Designing a nanobody against a putative restriction endonuclease domain-containing protein

The target is a putative restriction endonuclease domain-containing protein from Cyanophyceae: MQTQTPKTYYTPEEYLQLEETSESKNEYRDGEIVSMPGGTTNHNEIAGNFYANFKLTMRGKNYKIYMGDVKLWIQRYRIYIYPDVMVISGKPIYEGNGTTQVTNPSIIVEVLSNSTQNYDRTNKFRFYRSIPELQEYIMIDQYEYLVEQFTKNANGQWVLTEYESVDAILSLQSIDFQISFSDIYQGVSLETEE

The starting nanobody, numbered sequentially along its chain, is: QVKLEESGGGLVQAGGSLRLSCAASGRTFSSYIMGWFRQTPGKERELVAAINMSGSTTHYADSVKGRFTISRDNAKSTVYLQMNSLKPEDTAVYYCAALSLSLSPLYWGPGTQVTVSS

In silico complex, binder last:
Amino acid sequence: MQTQTPKTYYTPEEYLQLEETSESKNEYRDGEIVSMPGGTTNHNEIAGNFYANFKLTMRGKNYKIYMGDVKLWIQRYRIYIYPDVMVISGKPIYEGNGTTQVTNPSIIVEVLSNSTQNYDRTNKFRFYRSIPELQEYIMIDQYEYLVEQFTKNANGQWVLTEYESVDAILSLQSIDFQISFSDIYQGVSLETEE
Amino acid sequence: QVKLEESGGGLVQAGGSLRLSCAASGRTFSSYIMGWFRQTPGKERELVAAINMSGSTTHYADSVKGRFTISRDNAKSTVYLQMNSLKPEDTAVYYCAALSLSLSPLYWGPGTQVTVSS
């Protein structure tokens, strides 16, 4: 892969072509290609725990779940992004040709890091809210027992529910799925004040 | 790497019960989703039951719901399948498997025969 020459704007199609042959993942932000930092082992474990428990509980039901490697196209902001976990009710709807970029998640899960948590709480959520199908946005902290769940109600308002106890159970509101913190944080070493 | 070995298979009359065990050795057993599969001659292996890493969540094939119970003991590195109200159509080779996050088998045991006579 050649080092990119200075270029001020990429089309979404140019991004997709470059991304197809890229050895690492990049996001697209309306003309700009931005490299993604790697995740920590805690980040990977938490995302995997959510994904696997969903797969097991919801097996045979009309949902698709994707972890990490499927792109999301957000048309309003002209963004390609890789959410940590996406759930689609029914079948995926793709942008353009191919099967690597979806448009219609009903649930997005992000595992927060110190370097990205402000972006995840603010800019990402603003972008995600423009997705018509989105019903829930869930942010899982990797440093403490904390989950922030935003749920879209019938009036189009986003309601925050916080889960803060080691014994908590995250219950999705748009579908019949729940997962305990013991399962979310299975195999995760949490940092504490000492 | 996980090494798996099933036991507890055998011949049983219809309506009877068997308990299968799968002992694991090697790397951390508690890090795997575990499953029981079965296979009749000429057919693909089918998932019978699966259990998450902590044991809190299970899945069963429709054909065995209410009759079979999967459980695990992480301290003993063992997964179990309690099979009650057995039917002749439950006759198969039963395999223990360690599963990926996507529920794809990563490691298999050699299998144990269960035969249900009418």

All structures and all gains or losses in binding described here come from computation, and none has been checked by experiment.

1. What does N52A, in the binder's CDR2, do to binding? Predicted affinity decreases. N52 hydrogen-bonds to the target's N53 and D183, whereas alanine only grazes the target's N53 and L56. A methyl group cannot replace the amide's bonds, which likely explains the loss. The starting design remains the incumbent, the best so far.

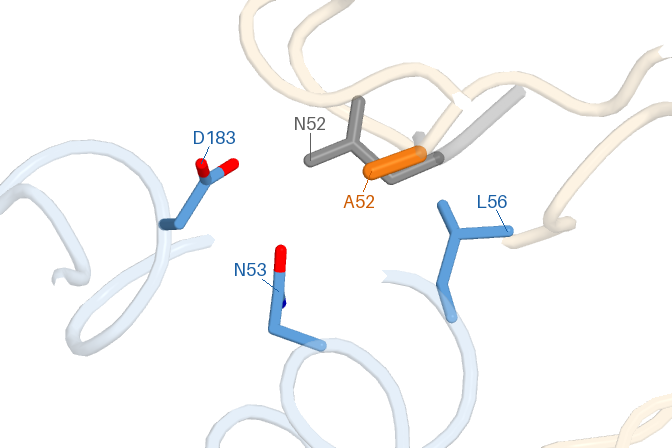
N52A is shown with the old side chain in gray, the new one in orange, and the target's N53, L56 and D183 in blue. Throughout, dashed lines are the polar contacts of just the one model drawn; only those that persist from model to model count as bonds in the text.

2. How does T57R + S102N + L103F, spanning CDR2 and CDR3, fare? Computed binding goes down sharply. In the incumbent, binder T57 rests on the target's L56, S102 on Y51, and L103 on K55 and L56. The variant cannot be placed reliably. Enlarging all three side chains may crowd the interface, but no single edit can be blamed.

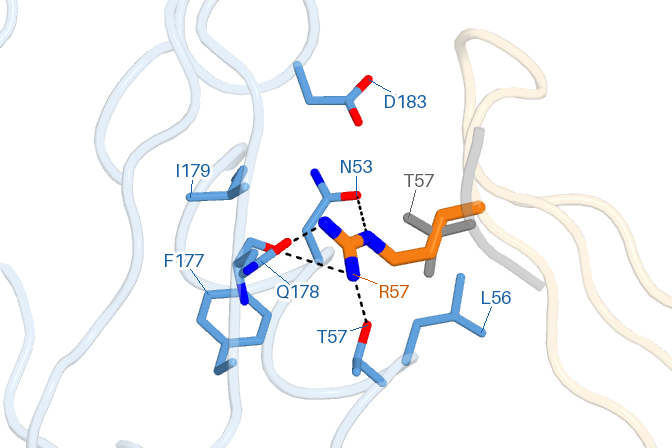
T57R is shown near the target's N53, L56, T57 and D183.

3. What follows from S54Y + T57N, both in CDR2? Predicted binding is weaker. Binder Y54 gives up serine's hydrogen bond to the target's D183 and leans on Q186. Binder N57 still touches L56 and adds hydrogen bonds to the target's N53 and T57, while binder L101 loses contact with G48. The new bonds apparently do not cover the losses.

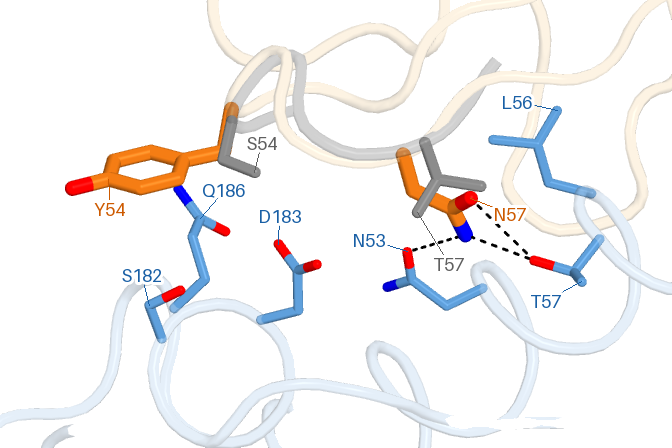
T57N and S54Y are shown with the target's N53, L56, T57, D183 and Q186.

4. What happens with L103D in CDR3? This edit is expected to reduce affinity greatly. Leucine lies against the target's K55 and L56, and with aspartate no dependable binding arrangement emerges. An acid might seem a natural partner for lysine, but this site probably needs nonpolar contact with the lysine's carbon chain and the neighboring leucine.

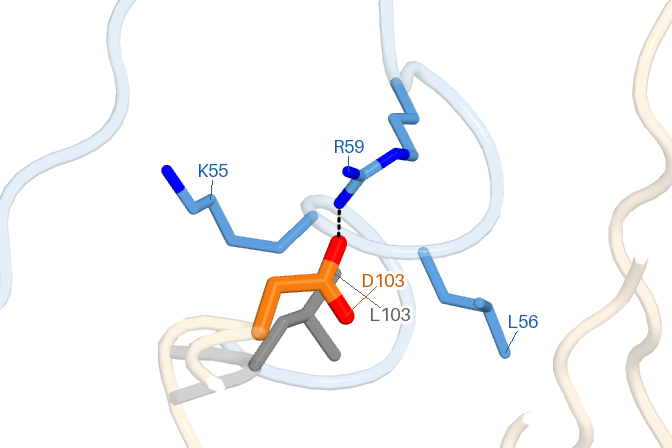
L103D is shown beside the target's K55, L56 and R59.

5. Where does S56H + H59Q + L101T leave the design? Predicted affinity is essentially unchanged, and the incumbent stays. Binder H56 bonds to the target's S180 instead of D183, and Q59 trades contact with R59 for hydrogen bonds to the backbone of target L56 and T57. T101 keeps A52 but lets go of G48 and Y51. Elsewhere, the backbones of binder S30 and S54 bond to Q186 and D183, while binder T57 leaves L56. Polar gains seem to balance lost packing.

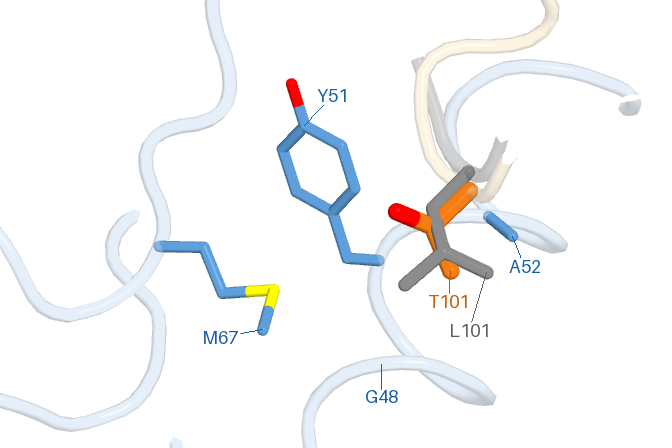
L101T is shown with the target's G48, Y51, A52 and M67.

6. What does S54Y do on its own? Computed binding falls steeply. Serine's hydrogen bond to the target's D183 gives way to a complex too uncertain to describe. A small hydroxyl side chain seems to fit here where a ring does not. The milder loss in round 3 suggests that T57N partly compensates.

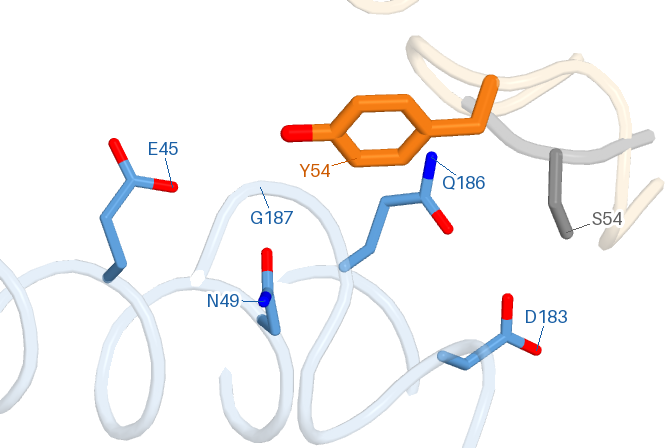
S54Y is shown near the target's N49, D183 and Q186.

7. How does I33M, in CDR1, compare with the incumbent? Predicted affinity increases. Isoleucine only brushes the target's A52, while methionine settles against both A52 and L56. Its longer, flexible chain plausibly reaches further over this nonpolar helical patch. The I33M design becomes the incumbent.

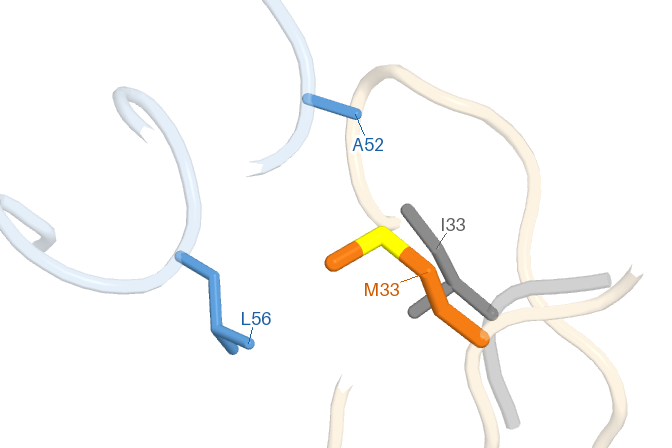
I33M is shown with the target's A52 and L56.

8. What is the effect of S102V in CDR3? Predicted binding is much weaker. In the new incumbent, serine only skims the target's Y51. Valine makes fuller contact with that ring, but binder L101 loses its own hold on it. In this setting, the branched side chain may displace a more useful neighbor.

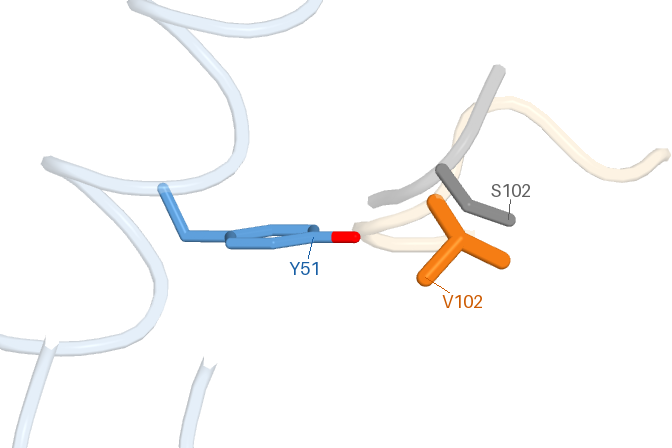
S102V is shown beside the target's Y51.

9. What comes of T28G + Y32L + L101S, across CDR1 and CDR3? Computed binding goes down. Binder positions 28 and 32 have no lasting contact with the target before or after. L101 covers the target's G48, Y51 and A52, but serine reaches only A52. Lost nonpolar coverage is a likely cause, though the CDR1 edits could also alter loop shape.

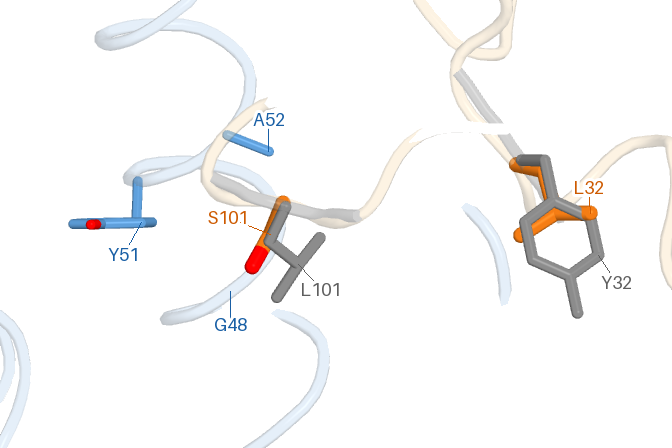
L101S and Y32L are shown with the target's G48, Y51 and A52.

10. What about A50Y, at the start of CDR2? Predicted affinity drops markedly. Alanine sits just within reach of the target's L56, and the tyrosine variant has no trustworthy placement. Light contact need not mean spare room: the gap is probably too narrow for a ring.

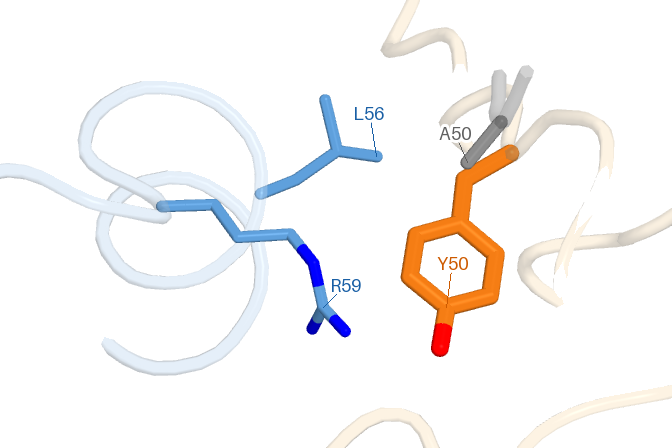
A50Y is shown near the target's L56 and R59.

11. How does the design respond to N52S + S54A in CDR2? The pair is expected to reduce affinity. Binder S52 keeps the hydrogen bond to the target's D183 but loses the one to N53. A54 touches S182 and D183, bonding to the latter through its backbone. New hydrogen bonds from binder S30, S56 and H59 to the target's Q186, S180 and L56 do not rescue it. As in round 1, the link to target N53 appears valuable.

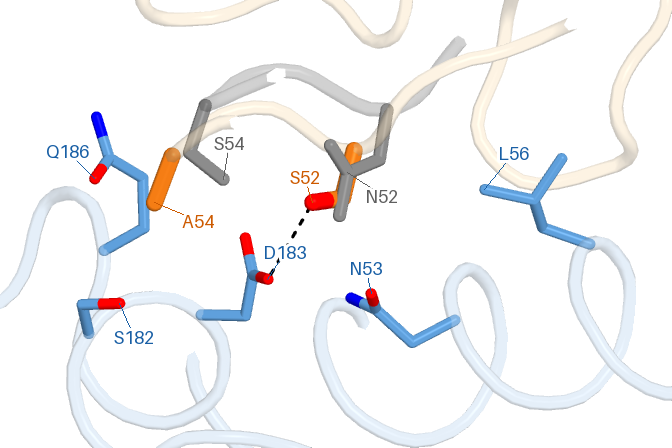
N52S and S54A are shown with the target's N53, S182, D183 and Q186.

12. What does S102W bring to CDR3? Predicted binding is far weaker. Tryptophan lies against the target's Y51, which serine only grazes, and binder L101 again loses that contact. Two quite different side chains now cause the same exchange, suggesting that positions 101 and 102 compete for the ring.

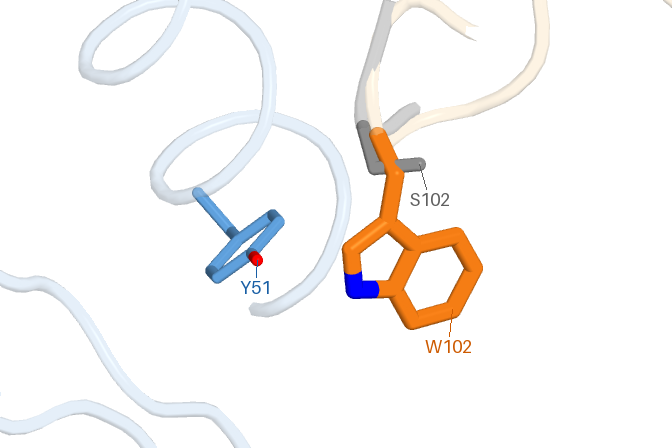
S102W is shown beside the target's Y51.

13. How does L103F + L106A, both in CDR3, turn out? Predicted affinity decreases. Binder L103 touches the target's K55, L56 and R59, and phenylalanine keeps only L56 and R59. Binder N52 gains contact with L56, while L101 loses A52. Position 106 stays clear of the target. The ring may shift the loop, but L106A could contribute indirectly.

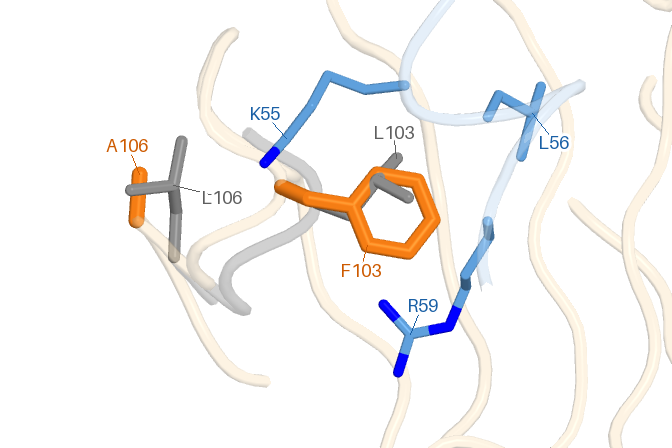
L103F and L106A are shown with the target's K55, L56 and R59.

14. What results from N52H + T57Y in CDR2? Computed binding goes down a long way. The incumbent's N52 bonds to the target's N53 and D183, and its T57 rests on L56. With rings at both positions, the binder's placement becomes uncertain. Crowding and broken hydrogen bonds are both plausible, and the edits cannot be separated.

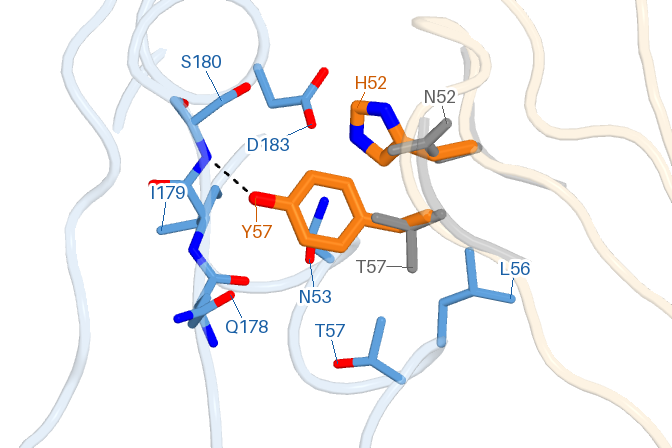
T57Y and N52H are shown near the target's N53, L56, T57 and D183.

15. What changes with T57V + H59S, also in CDR2? Predicted binding is stronger. Valine keeps threonine's shape and its contact with the target's L56, while offering a wholly nonpolar surface. Binder S59 still touches L56 and hydrogen-bonds to R59, which histidine merely rests against. Binder S102 moves closer to Y51, though M33 loses L56. Either edit may be responsible, and both join I33M in the incumbent.

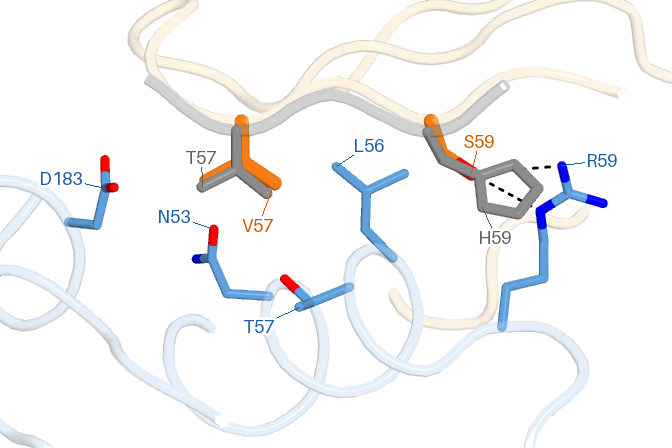
T57V and H59S are shown with the target's L56, T57 and R59.

16. How does M33V + M53W + S102V, with an edit in each CDR, perform? The combination is expected to enhance affinity, and it becomes the incumbent. Binder M53 touches only the target's Q186, whereas tryptophan spreads across N49, A52, N53, D183 and Q186 and hydrogen-bonds to D183. Binder position 33 shifts from A52 to L56. V102 stays on Y51, while L101 exchanges Y51 and A52 for E45. Binder S59 moves its hydrogen bond from R59 to the L56 backbone, and framework L47 gains a backbone bond to R59. Tryptophan's broad contact is a tempting explanation, but it is not tested alone. Given round 8, valine at 102 is either suited to this new setting or outweighed by its companions.

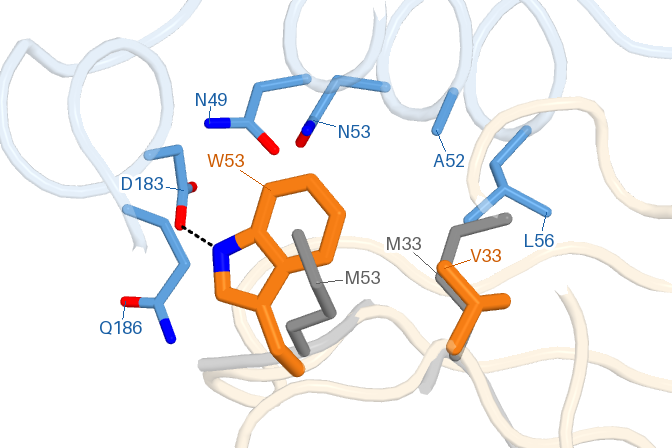
M53W and M33V are shown with the target's N49, A52, N53, L56, D183 and Q186.

17. What does L103F do by itself in this background? Computed binding goes down. Both side chains touch the target's A52, K55 and L56. Binder S59 returns its hydrogen bond from the L56 backbone to R59, and L101 moves from E45 to A52. These exchanges do not clearly explain the loss, but leucine's shape seems to fit better than a flat ring, in line with round 13.

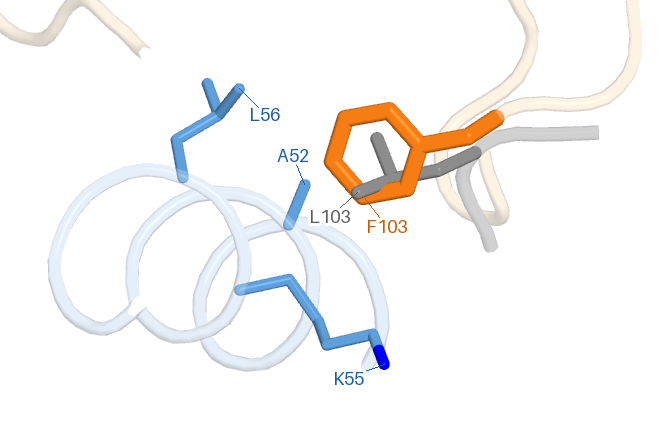
L103F is shown beside the target's A52, K55 and L56.

18. What is the result of V33I + W53Y + S56N, in CDR1 and CDR2? Predicted affinity decreases substantially. Binder I33 only brushes the target's A52 and L56, where valine sits firmly on L56. Y53 bonds to N49 and touches Q186, but lacks tryptophan's reach over A52, N53 and D183. Binder N56 also loses serine's hydrogen bond to D183. Contact thins at every edited site, so the blame may be shared.

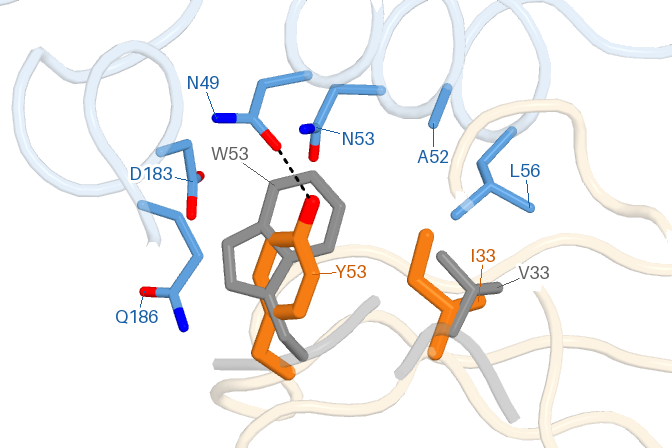
W53Y and V33I are shown with the target's N49, A52, N53, L56, D183 and Q186.

The best design comes from round 16 and carries I33V + M53W + T57V + H59S + S102V relative to the start. Its predicted binding is far stronger than the starting design's, and its interface is modelled with confidence: QVKLEESGGGLVQAGGSLRLSCAASGRTFSSYVMGWFRQTPGKERELVAAINWSGSVTSYADSVKGRFTISRDNAKSTVYLQMNSLKPEDTAVYYCAALSLVLSPLYWGPGTQVTVSS

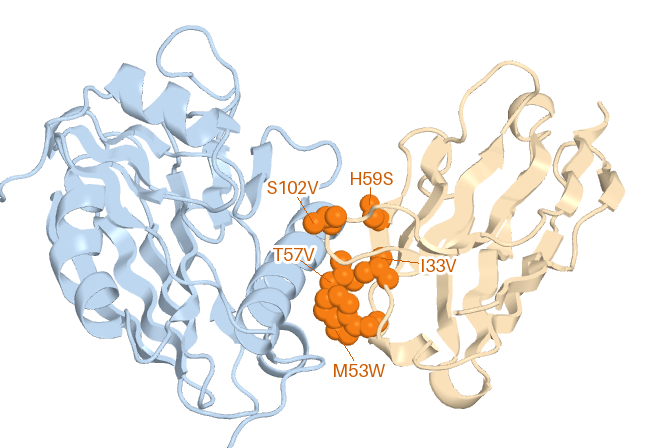
The final complex is shown with the target in pale blue, the binder in pale orange, and the side chains that differ from the start as orange spheres.

The predictions favor a binder that covers the target's helical face around Y51, A52, K55 and L56 with moderately sized nonpolar side chains. Binder V33, V57 and L103 gather around target L56, with leucine preferred to phenylalanine or aspartate at 103. Binder L101 covers E45 and G48, and V102 meets Y51, although that valine appears in an improved design only alongside V33 and W53.

Around the target's N53 and D183, the predictions favor compact hydrogen-bonding groups: binder N52 for N53, and S54 and S56 for D183. The ring that best suits this region is binder W53, which spans N49 to Q186. At the edge, binder S59 bonds to the target's L56 backbone and framework L47 holds R59.

The changes to avoid are rings at binder positions 50 and 54, removal of the amide at 52, an acid at 103, and enlargement of 102 on its own. Bulky residues at 57 and serine at 101 also look unfavorable, though they are tried only in combination.